Redesigning a minibinder against thioredoxin

The target is thioredoxin from Bacteroidota.

Target sequence: MKKIQTLLVYSFLLFAFASTAYSQNVKLLTVDQLYERVNKGKDSTYVVNFWATWCGPCVKELPHFEKLQSEYKTEKLAVLLVSVDFKSKLNSAVIPFVKRKKMKNEVFLLNESSPQEYIDRIDPSWSGSIPATIFIKGDKRKFIETELTYDQLLTEYKKL

Starting binder: DREKMRRLKKLADRFKKLFRENGATQETLDRIDALTDRVNSDDGAQSLYEIMNAELHRLKAANQ

Here is the predicted structure of the unmutated complex.
């Protein structure tokens, strides 16, 4: 009797922990807040990827960013996935997408009025096309406006 | 509203500059203008961004 009740309690606790482990939050982020985050972490490497739920090439490369963060979790690395979906799509597209894909990286939606207001502020060379990725470590910065294979992503991370 | 349309047209102008640089036809540029003028919602504006983004990647791939 007591051993059976103990097994049931452990089973409930395992399910409860699993449920909370799958909670996914998409945070709103302005360009100023992005650079504030990066500037506070001068010893850290930031890999900032701009994507959208509607961007096939972006979606195809998203697993590479999860793999990078997972394989280098003991390094000072933060992979930031920043959606450029329109802010009005947060609840109808972005949150459901992140939940369905079980995305584990830090996920943001740009809190800016329109792409015209943030493209130049992020990088003056940026065309506004996605996928696009910034690699930042201290004063080192590289902007890449193309889909990356995992090997290409890793190579750029290691060059910093 | 009118400011949203102005901003969308500026985004489209940015992409059209890149389309020209990558060998787009006048027909492609005119089509983007027609689509831009028909936008009346955030859904439409995002669809236009998707269309322009896909066209740019197609043009760049064709130039290789």
């Amino acid at each position: 009797m007591k051993k059976i009740q103990t097994l049931l309690v452990y089973s409930f606790l395992l399910f409860a922990f699993a449920s909370t482990a799958y909670s996914q939050n998409v945070k709103l982020l302005t360009v100023d807040q992005l650079y504030e985050r990066v500037n506070k972490g001068k010893d850290s490497t930031y890999v900032v990827n701009f994507w959208a739920t509607w961007c096939g090439p972006c979606v195809k490369e998203l697993p590479h960013f999860e793999k990078l963060q997972s394989e280098y979790k003991t390094e000072k690395l933060a992979v930031l996935l920043v959606s450029v979906d329109f802010k009005s799509k947060l609840n109808s597209a972005v949150i459901p997408f992140v939940k369905r894909k079980k995305m584990k990286n830090e996920v943001f939606l740009l809190n800016e009025s329109s792409p015209q207001e943030y493209i130049d502020r992020i990088d003056p060379s940026w065309s506004g096309s996605i996928p696009a990725t910034i690699f930042i470590k201290g004063d080192k910065r590289k902007f890449i406006e193309t889909e990356l294979t995992y090997d290409q992503l890793l190579t750029e991370y290691k060059k910093l | 509203d009118r400011e949203k349309m102005r901003r969308l047209k500026k985004l489209a102008d940015r992409f059209k500059k890149l389309f020209r640089e990558n060998g787009a036809t006048q027909e492609t540029l005119d089509r983007i203008d027609a689509l831009t003028d028909r936008v009346n919602s955030d859904d439409g504006a995002q669809s236009l961004y998707e269309i322009m983004n896909a066209e740019l990647h197609r043009l760049k791939a064709a130039n290789q």

All structures and binding changes described here were predicted by a computational model, and none was measured.

1. The R7K/Y49W substitutions enhanced predicted affinity over the starting binder. In the binder's third helix, Y49 had rested against target residues W54, V84, P115 and G128 and hydrogen-bonded to the G128 backbone. The larger W49 kept all of this and also reached the target's I119, plausibly filling this greasy patch more fully. In the first helix, K7 preserved the salt bridge to the target's E117 while leaning on Q116, and binder K10 gained a salt bridge to target D120. Neither substitution was tested alone. This design became the template, the best so far and the base for further changes.

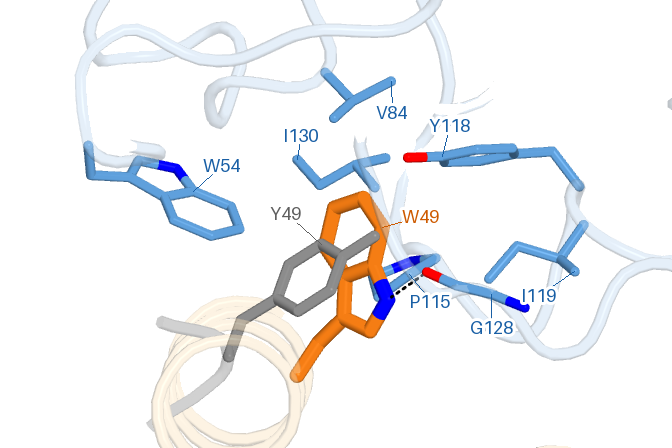
Y49W beside target residues W54, V84, P115, I119 and G128, with the old side chain in gray, the new one in orange and the target's residues in blue. These views use one predicted model apiece and draw its polar contacts as dashes; the text follows the consensus of the predictions, so the two can differ.

2. The K7R/K10Q/W49Y/E50K variant's predicted affinity sank below the template's. The binder shifted, and positions 7 and 10 lost their salt bridges to the target's E117 and D120. Y49 held only the target's W54 and the G128 backbone, while binder K50 lacked the hydrogen bond that E50 had made to W54. Losing the charge pairs may have loosened the first helix, but no single substitution could be blamed.

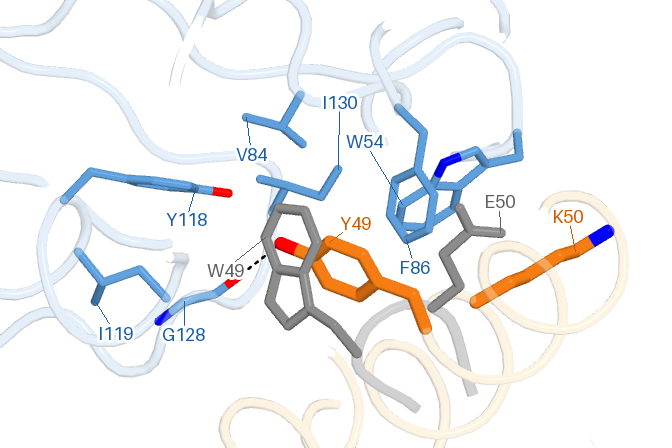
W49Y and E50K near target residues W54, V84, F86, I119 and G128.

3. In simulations of the complex, the K7L/K10E variant was predicted to bind less favorably than the template. Binder L7 still lay against the target's Q116 and E117 but had no charge to pair with E117. E10 gave up the salt bridge to target D120 and settled against Q116. Removing positive charge and adding negative charge opposite an acidic stretch of target helix was the likely cost.

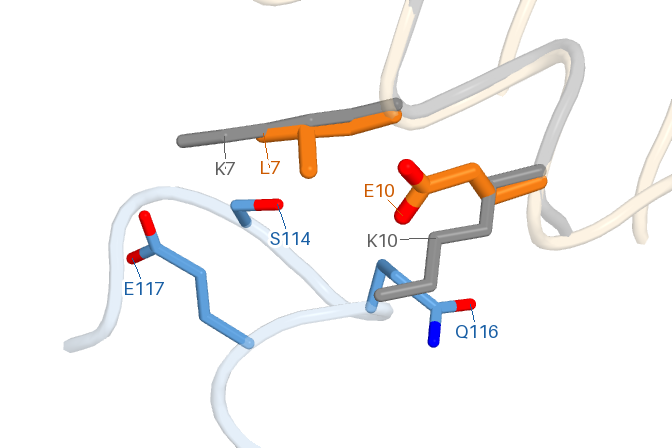
K7L and K10E near target residues S114, Q116 and E117, with the old binder overlaid on the new pose.

4. Carrying L11A/R14G/Q46E/N53L, the binder was predicted to bind far worse than the template. The model could not place it reliably, so only the old contacts offered clues. Binder L11 had covered the target's P115, Q116 and I119, and R14 had paired with D120 and hydrogen-bonded to the backbone of P124 and W126. Binder Q46 and N53 had bonded to the target backbone at V84 and I130, respectively. Alanine and glycine remove most or all of a side chain, and neither glutamate nor leucine can donate a side-chain hydrogen bond, so several anchors probably failed together.

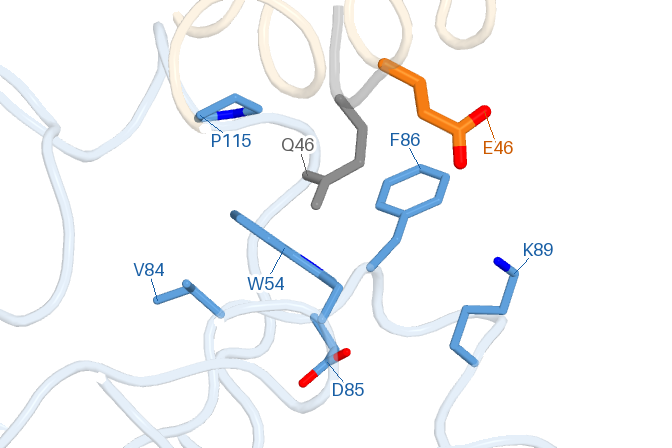
Q46E near target residues V84, D85, F86 and K89, with the variant overlaid on the earlier design's pose.

5. With K4R, predicted binding improved relative to the template. Lysine and arginine alike only grazed the target's Q116 and E117 from this spot early in the first helix. Elsewhere, binder Q46 picked up target P115, and W49 stopped packing against target G128. Arginine's broad charged tip might suit the acidic neighborhood, but the contacts did not explain the gain. This design became the template.

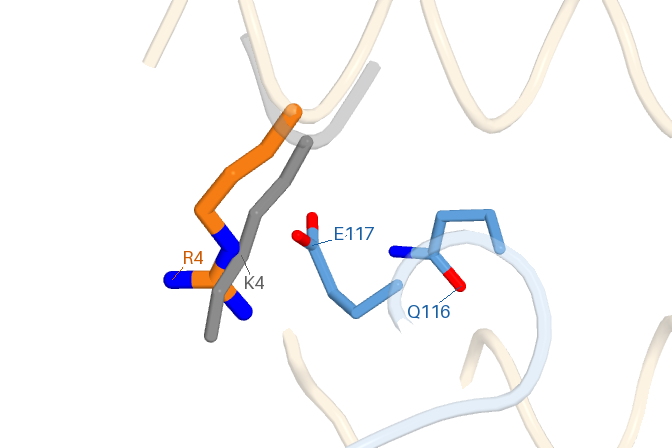
K4R beside target residues Q116 and E117.

6. Binding-wise, the L8F variant was severely impaired in the prediction. Binder L8 had sat against the target's Q116, whereas F8 lay against F86 and P115 in a shifted pose. Binder K10 lost its salt bridge to target D120, and K7 and L11 came away from Q116. The rigid ring was probably too bulky for the original arrangement, and its new hydrophobic contacts came at the price of displacing the first helix.

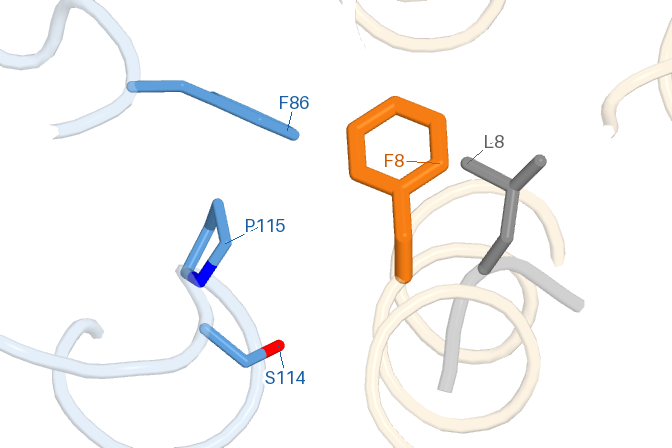
L8F near target residues F86, S114 and P115, with the old binder overlaid on the new pose.

7. The K7R/D43L/W49Y/H57F substitutions raised predicted affinity above the template's. Binder R7 kept the salt bridge to target E117 and packed along both Q116 and E117. L43 replaced a charged side chain with a hydrophobic one against the target's F86, a plausible gain. Y49 retained the target's W54, V84, P115 and I119 and the bond to the G128 backbone. F57 traded histidine's bond to the target's I130 backbone for broader contact across W54, C55, P57 and I130. K7R and W49Y had also appeared in design 2, so their effect probably depended on their company. This design became the template.

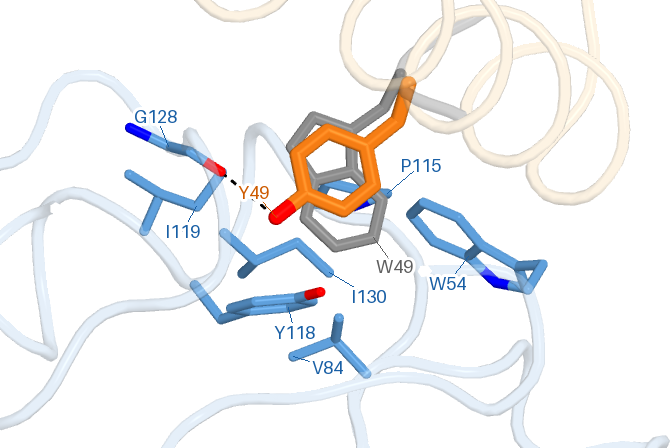
W49Y among target residues W54, V84, P115, I119 and G128.

8. The F15L/L18S/Q46N/E50K variant's predicted affinity fell far below the template's, and no dependable pose emerged. Binder F15 had covered the target's G128 and S129, with L18 just brushing the same loop. Binder Q46 had reached the target's V84 backbone and F86, and E50 had hydrogen-bonded to W54. Smaller residues may have uncovered the loop and left the backbone out of reach, though the effects could not be separated from each other or from the charge reversal.

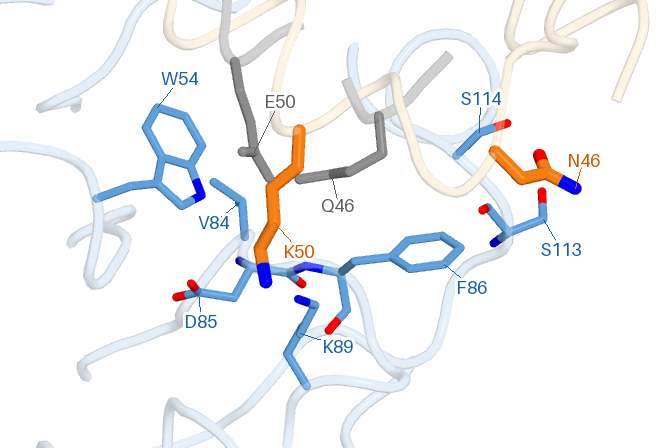
E50K and Q46N near target residues W54, V84, F86 and K89, with the variant overlaid on the earlier design's pose.

9. In simulations, the R4K/K10E/L43D/F57M variant was predicted to bind much less favorably than the template. Binder K4 lost arginine's hold on the target's S114 and E117, and E10 again forfeited the salt bridge to D120. D43 left target F86 for a salt bridge with K89, and M57 touched only the target's P57. Binder L11 also slipped off target Q116 and I119. As in design 3, an acid at position 10 accompanied a poorer result, though again with other changes.

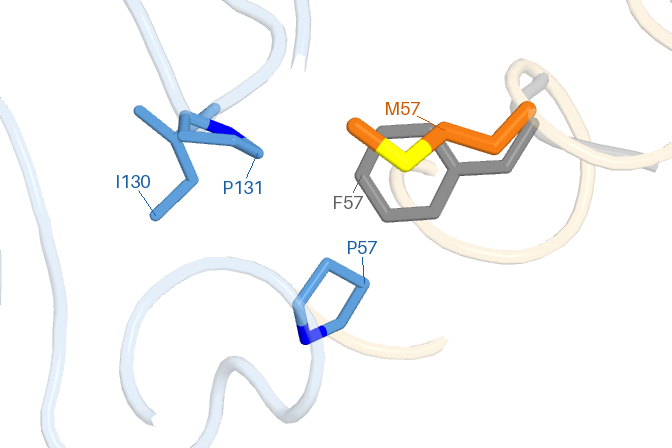
F57M near target residues P57, I130 and P131, with the old binder overlaid on the new pose.

10. Carrying L56S, the binder was predicted to bind much like the template. L56, in the third helix, had only skimmed the target's S129, and serine made no lasting contact. This position apparently had little to lose at the interface. The substitution was not kept.

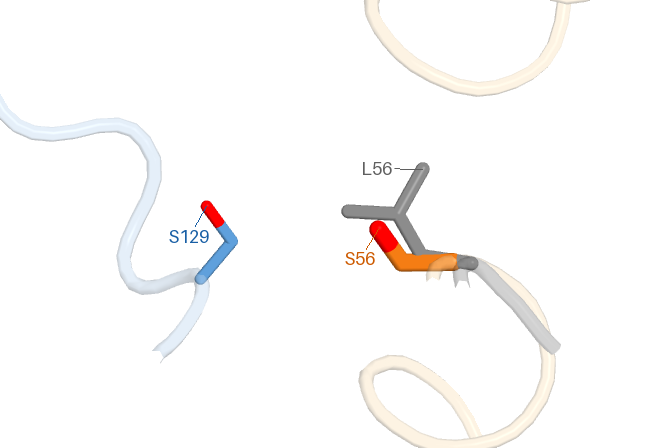
L56S beside target residue S129.

11. With F57I, predicted binding stayed essentially unchanged. Binder I57 touched only the target's P57, giving up the ring's contacts with W54, C55 and I130. The broad footprint of F57 therefore seemed to be worth less than it looked. The template stayed as it was.

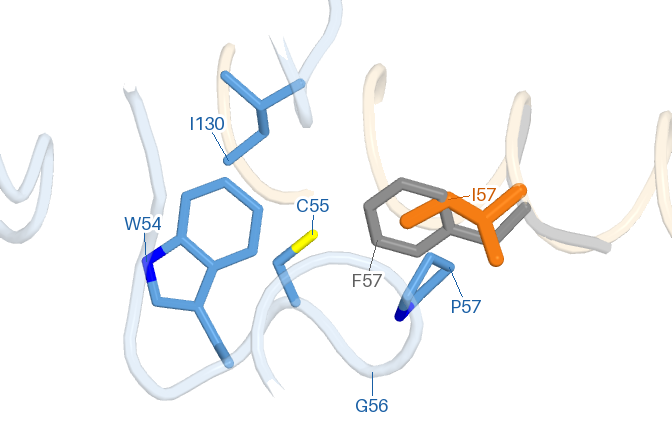
F57I near target residues W54, C55, P57 and I130.

12. Binding-wise, the A54L/F57H variant was computed to be about level with the template. Binder A54 had made no stable contact, whereas leucine reached the target's W54. Binder H57 lay against target C55 and P57 and regained the hydrogen bond to the I130 backbone. These new contacts brought no net benefit, and neither substitution was carried forward.

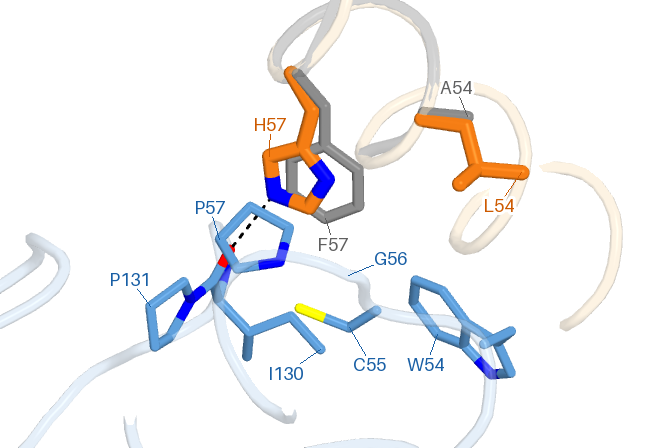
F57H and A54L near target residues W54, C55, P57 and I130.

13. The E50D substitution reduced predicted affinity. Binder E50 had packed against the target's W54 and hydrogen-bonded to it, while the shorter aspartate touched W54 and F86 without that bond. Binder R4 also lost its packing on target E117, and D42 lost F86 and S114. Aspartate holds its charge closer to the helix and offers less nonpolar surface, which may have suited these aromatic neighbors poorly.

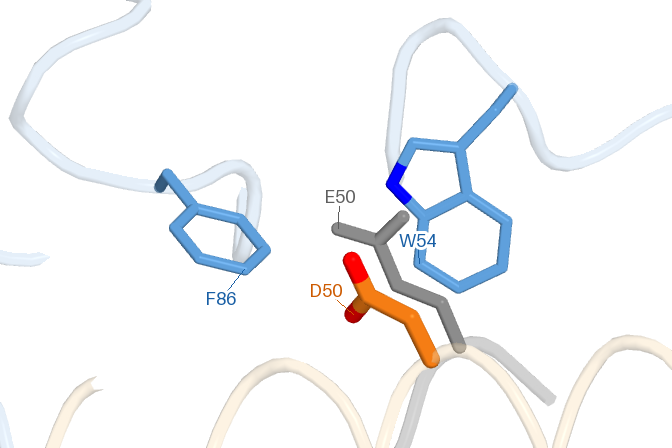
E50D beside target residues W54 and F86.

14. The F57H variant's predicted affinity stayed roughly level with the template's. Histidine touched the target's P57 and bonded to the I130 backbone, in place of phenylalanine's wider packing. Since this undid one part of design 7 at no clear cost, that design's gain probably came from its other substitutions. F57 remained in the template.

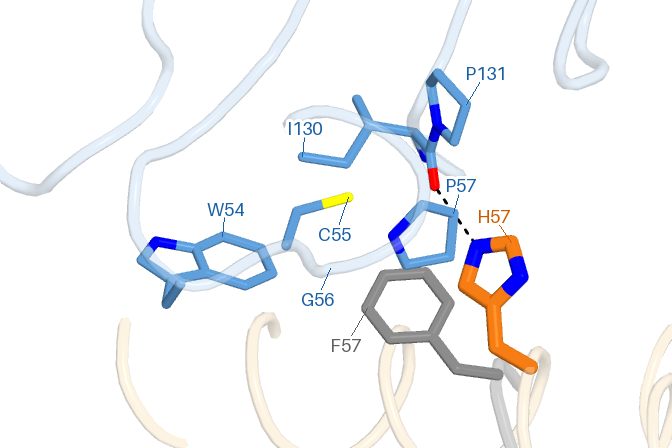
F57H near target residues W54, C55, P57 and I130.

15. In simulations, the D42Y variant was predicted to bind about as favorably as the template. Near the start of the third helix, tyrosine met the same target residues as aspartate had: F86, S113 and S114. Binder L18 gained contact with target S127, while R4 lost its packing on E117. Neither the charge nor the ring appeared decisive, and D42 was retained.

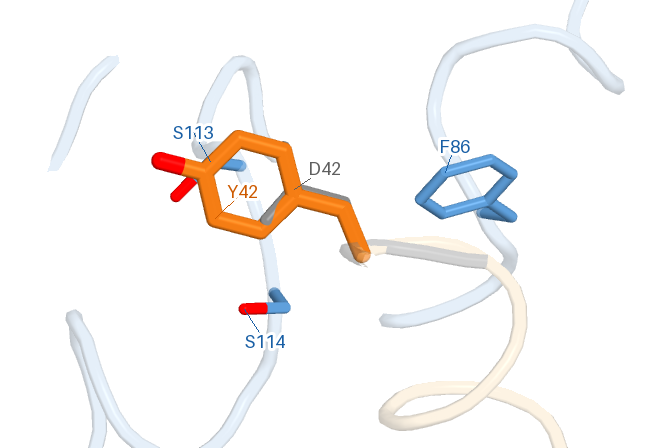
D42Y beside target residues F86, S113 and S114.

16. Carrying F57T, the binder was expected to bind about as well as the template. Like isoleucine, threonine touched only the target's P57. Even a small polar residue served here, reinforcing the impression of a tolerant position, and the template was left unchanged.

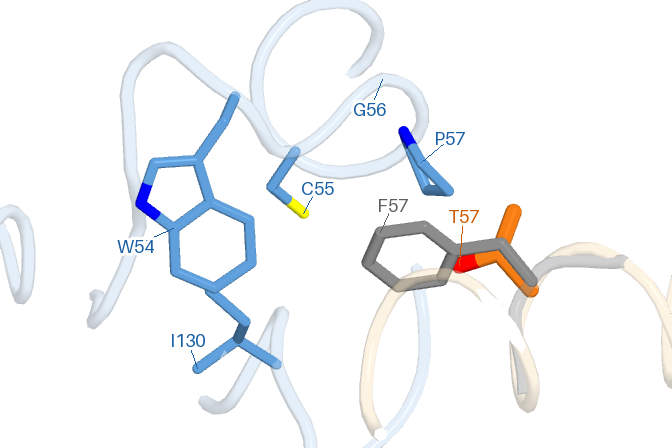
F57T near target residues W54, C55, P57 and I130.

17. With E50I, predicted binding remained about the same. Binder I50 packed on the target's W54 with no hydrogen bond, so losing that bond was unlikely to be the whole explanation for design 13. A reasonable inference was that W54 accepted either a hydrophobic neighbor or a longer acid able to bond to it, and aspartate was neither. E50 was kept.

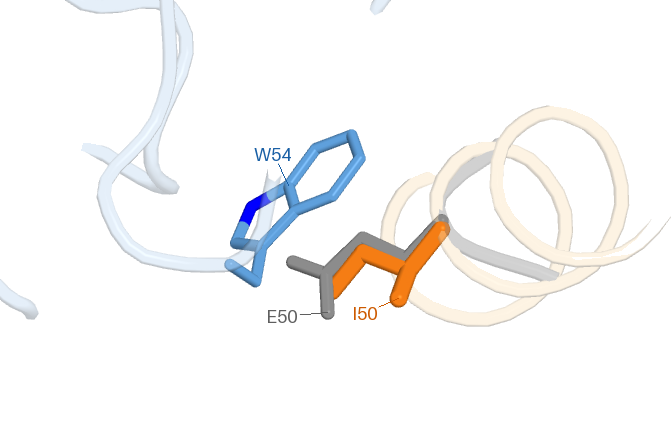
E50I beside target residue W54.

Design 7 was the best overall, with a confidently modelled interface and far better predicted binding than the starting binder. Because positions 7 and 49 had returned to their original residues, it differed from the start only by K4R/D43L/H57F.

Final binder: DRERMRRLKKLADRFKKLFRENGATQETLDRIDALTDRVNSDLGAQSLYEIMNAELFRLKAANQ

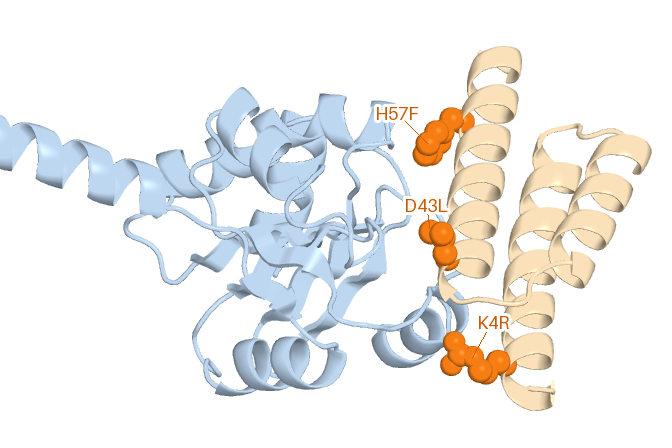
The whole final complex, with the target in pale blue, the binder in pale orange and the side chains that differ from the start as orange spheres.

On the binder's first helix, the predictions favored positive charge facing the target's E117 and D120: arginine at 4, arginine or lysine at 7, K10 and R14. Of these, only R4 was predicted to help by itself. The best design also kept L8 and L11 against the target's P115–I119 stretch, and F15 over G128 and S129.

On the third helix, they favored tyrosine or tryptophan at 49, filling the patch formed by the target's W54, V84, P115 and I119 while bonding to the G128 backbone. Leucine at 43 seemed to suit target F86, and glutamate or isoleucine at 50 suited W54. Binder Q46 and N53 supplied hydrogen bonds to the target backbone, although their importance, like that of L11, R14 and F15, was inferred only from combined changes. Binder positions 42, 56 and 57 tolerated every single substitution tried.

The clearest things the predictions argued against were phenylalanine at binder position 8 and aspartate at 50. Designs that removed the positive charge at 10, put lysine at 50 or trimmed several anchoring side chains at once also fared worse, and extra contacts alone did not reliably improve predicted binding.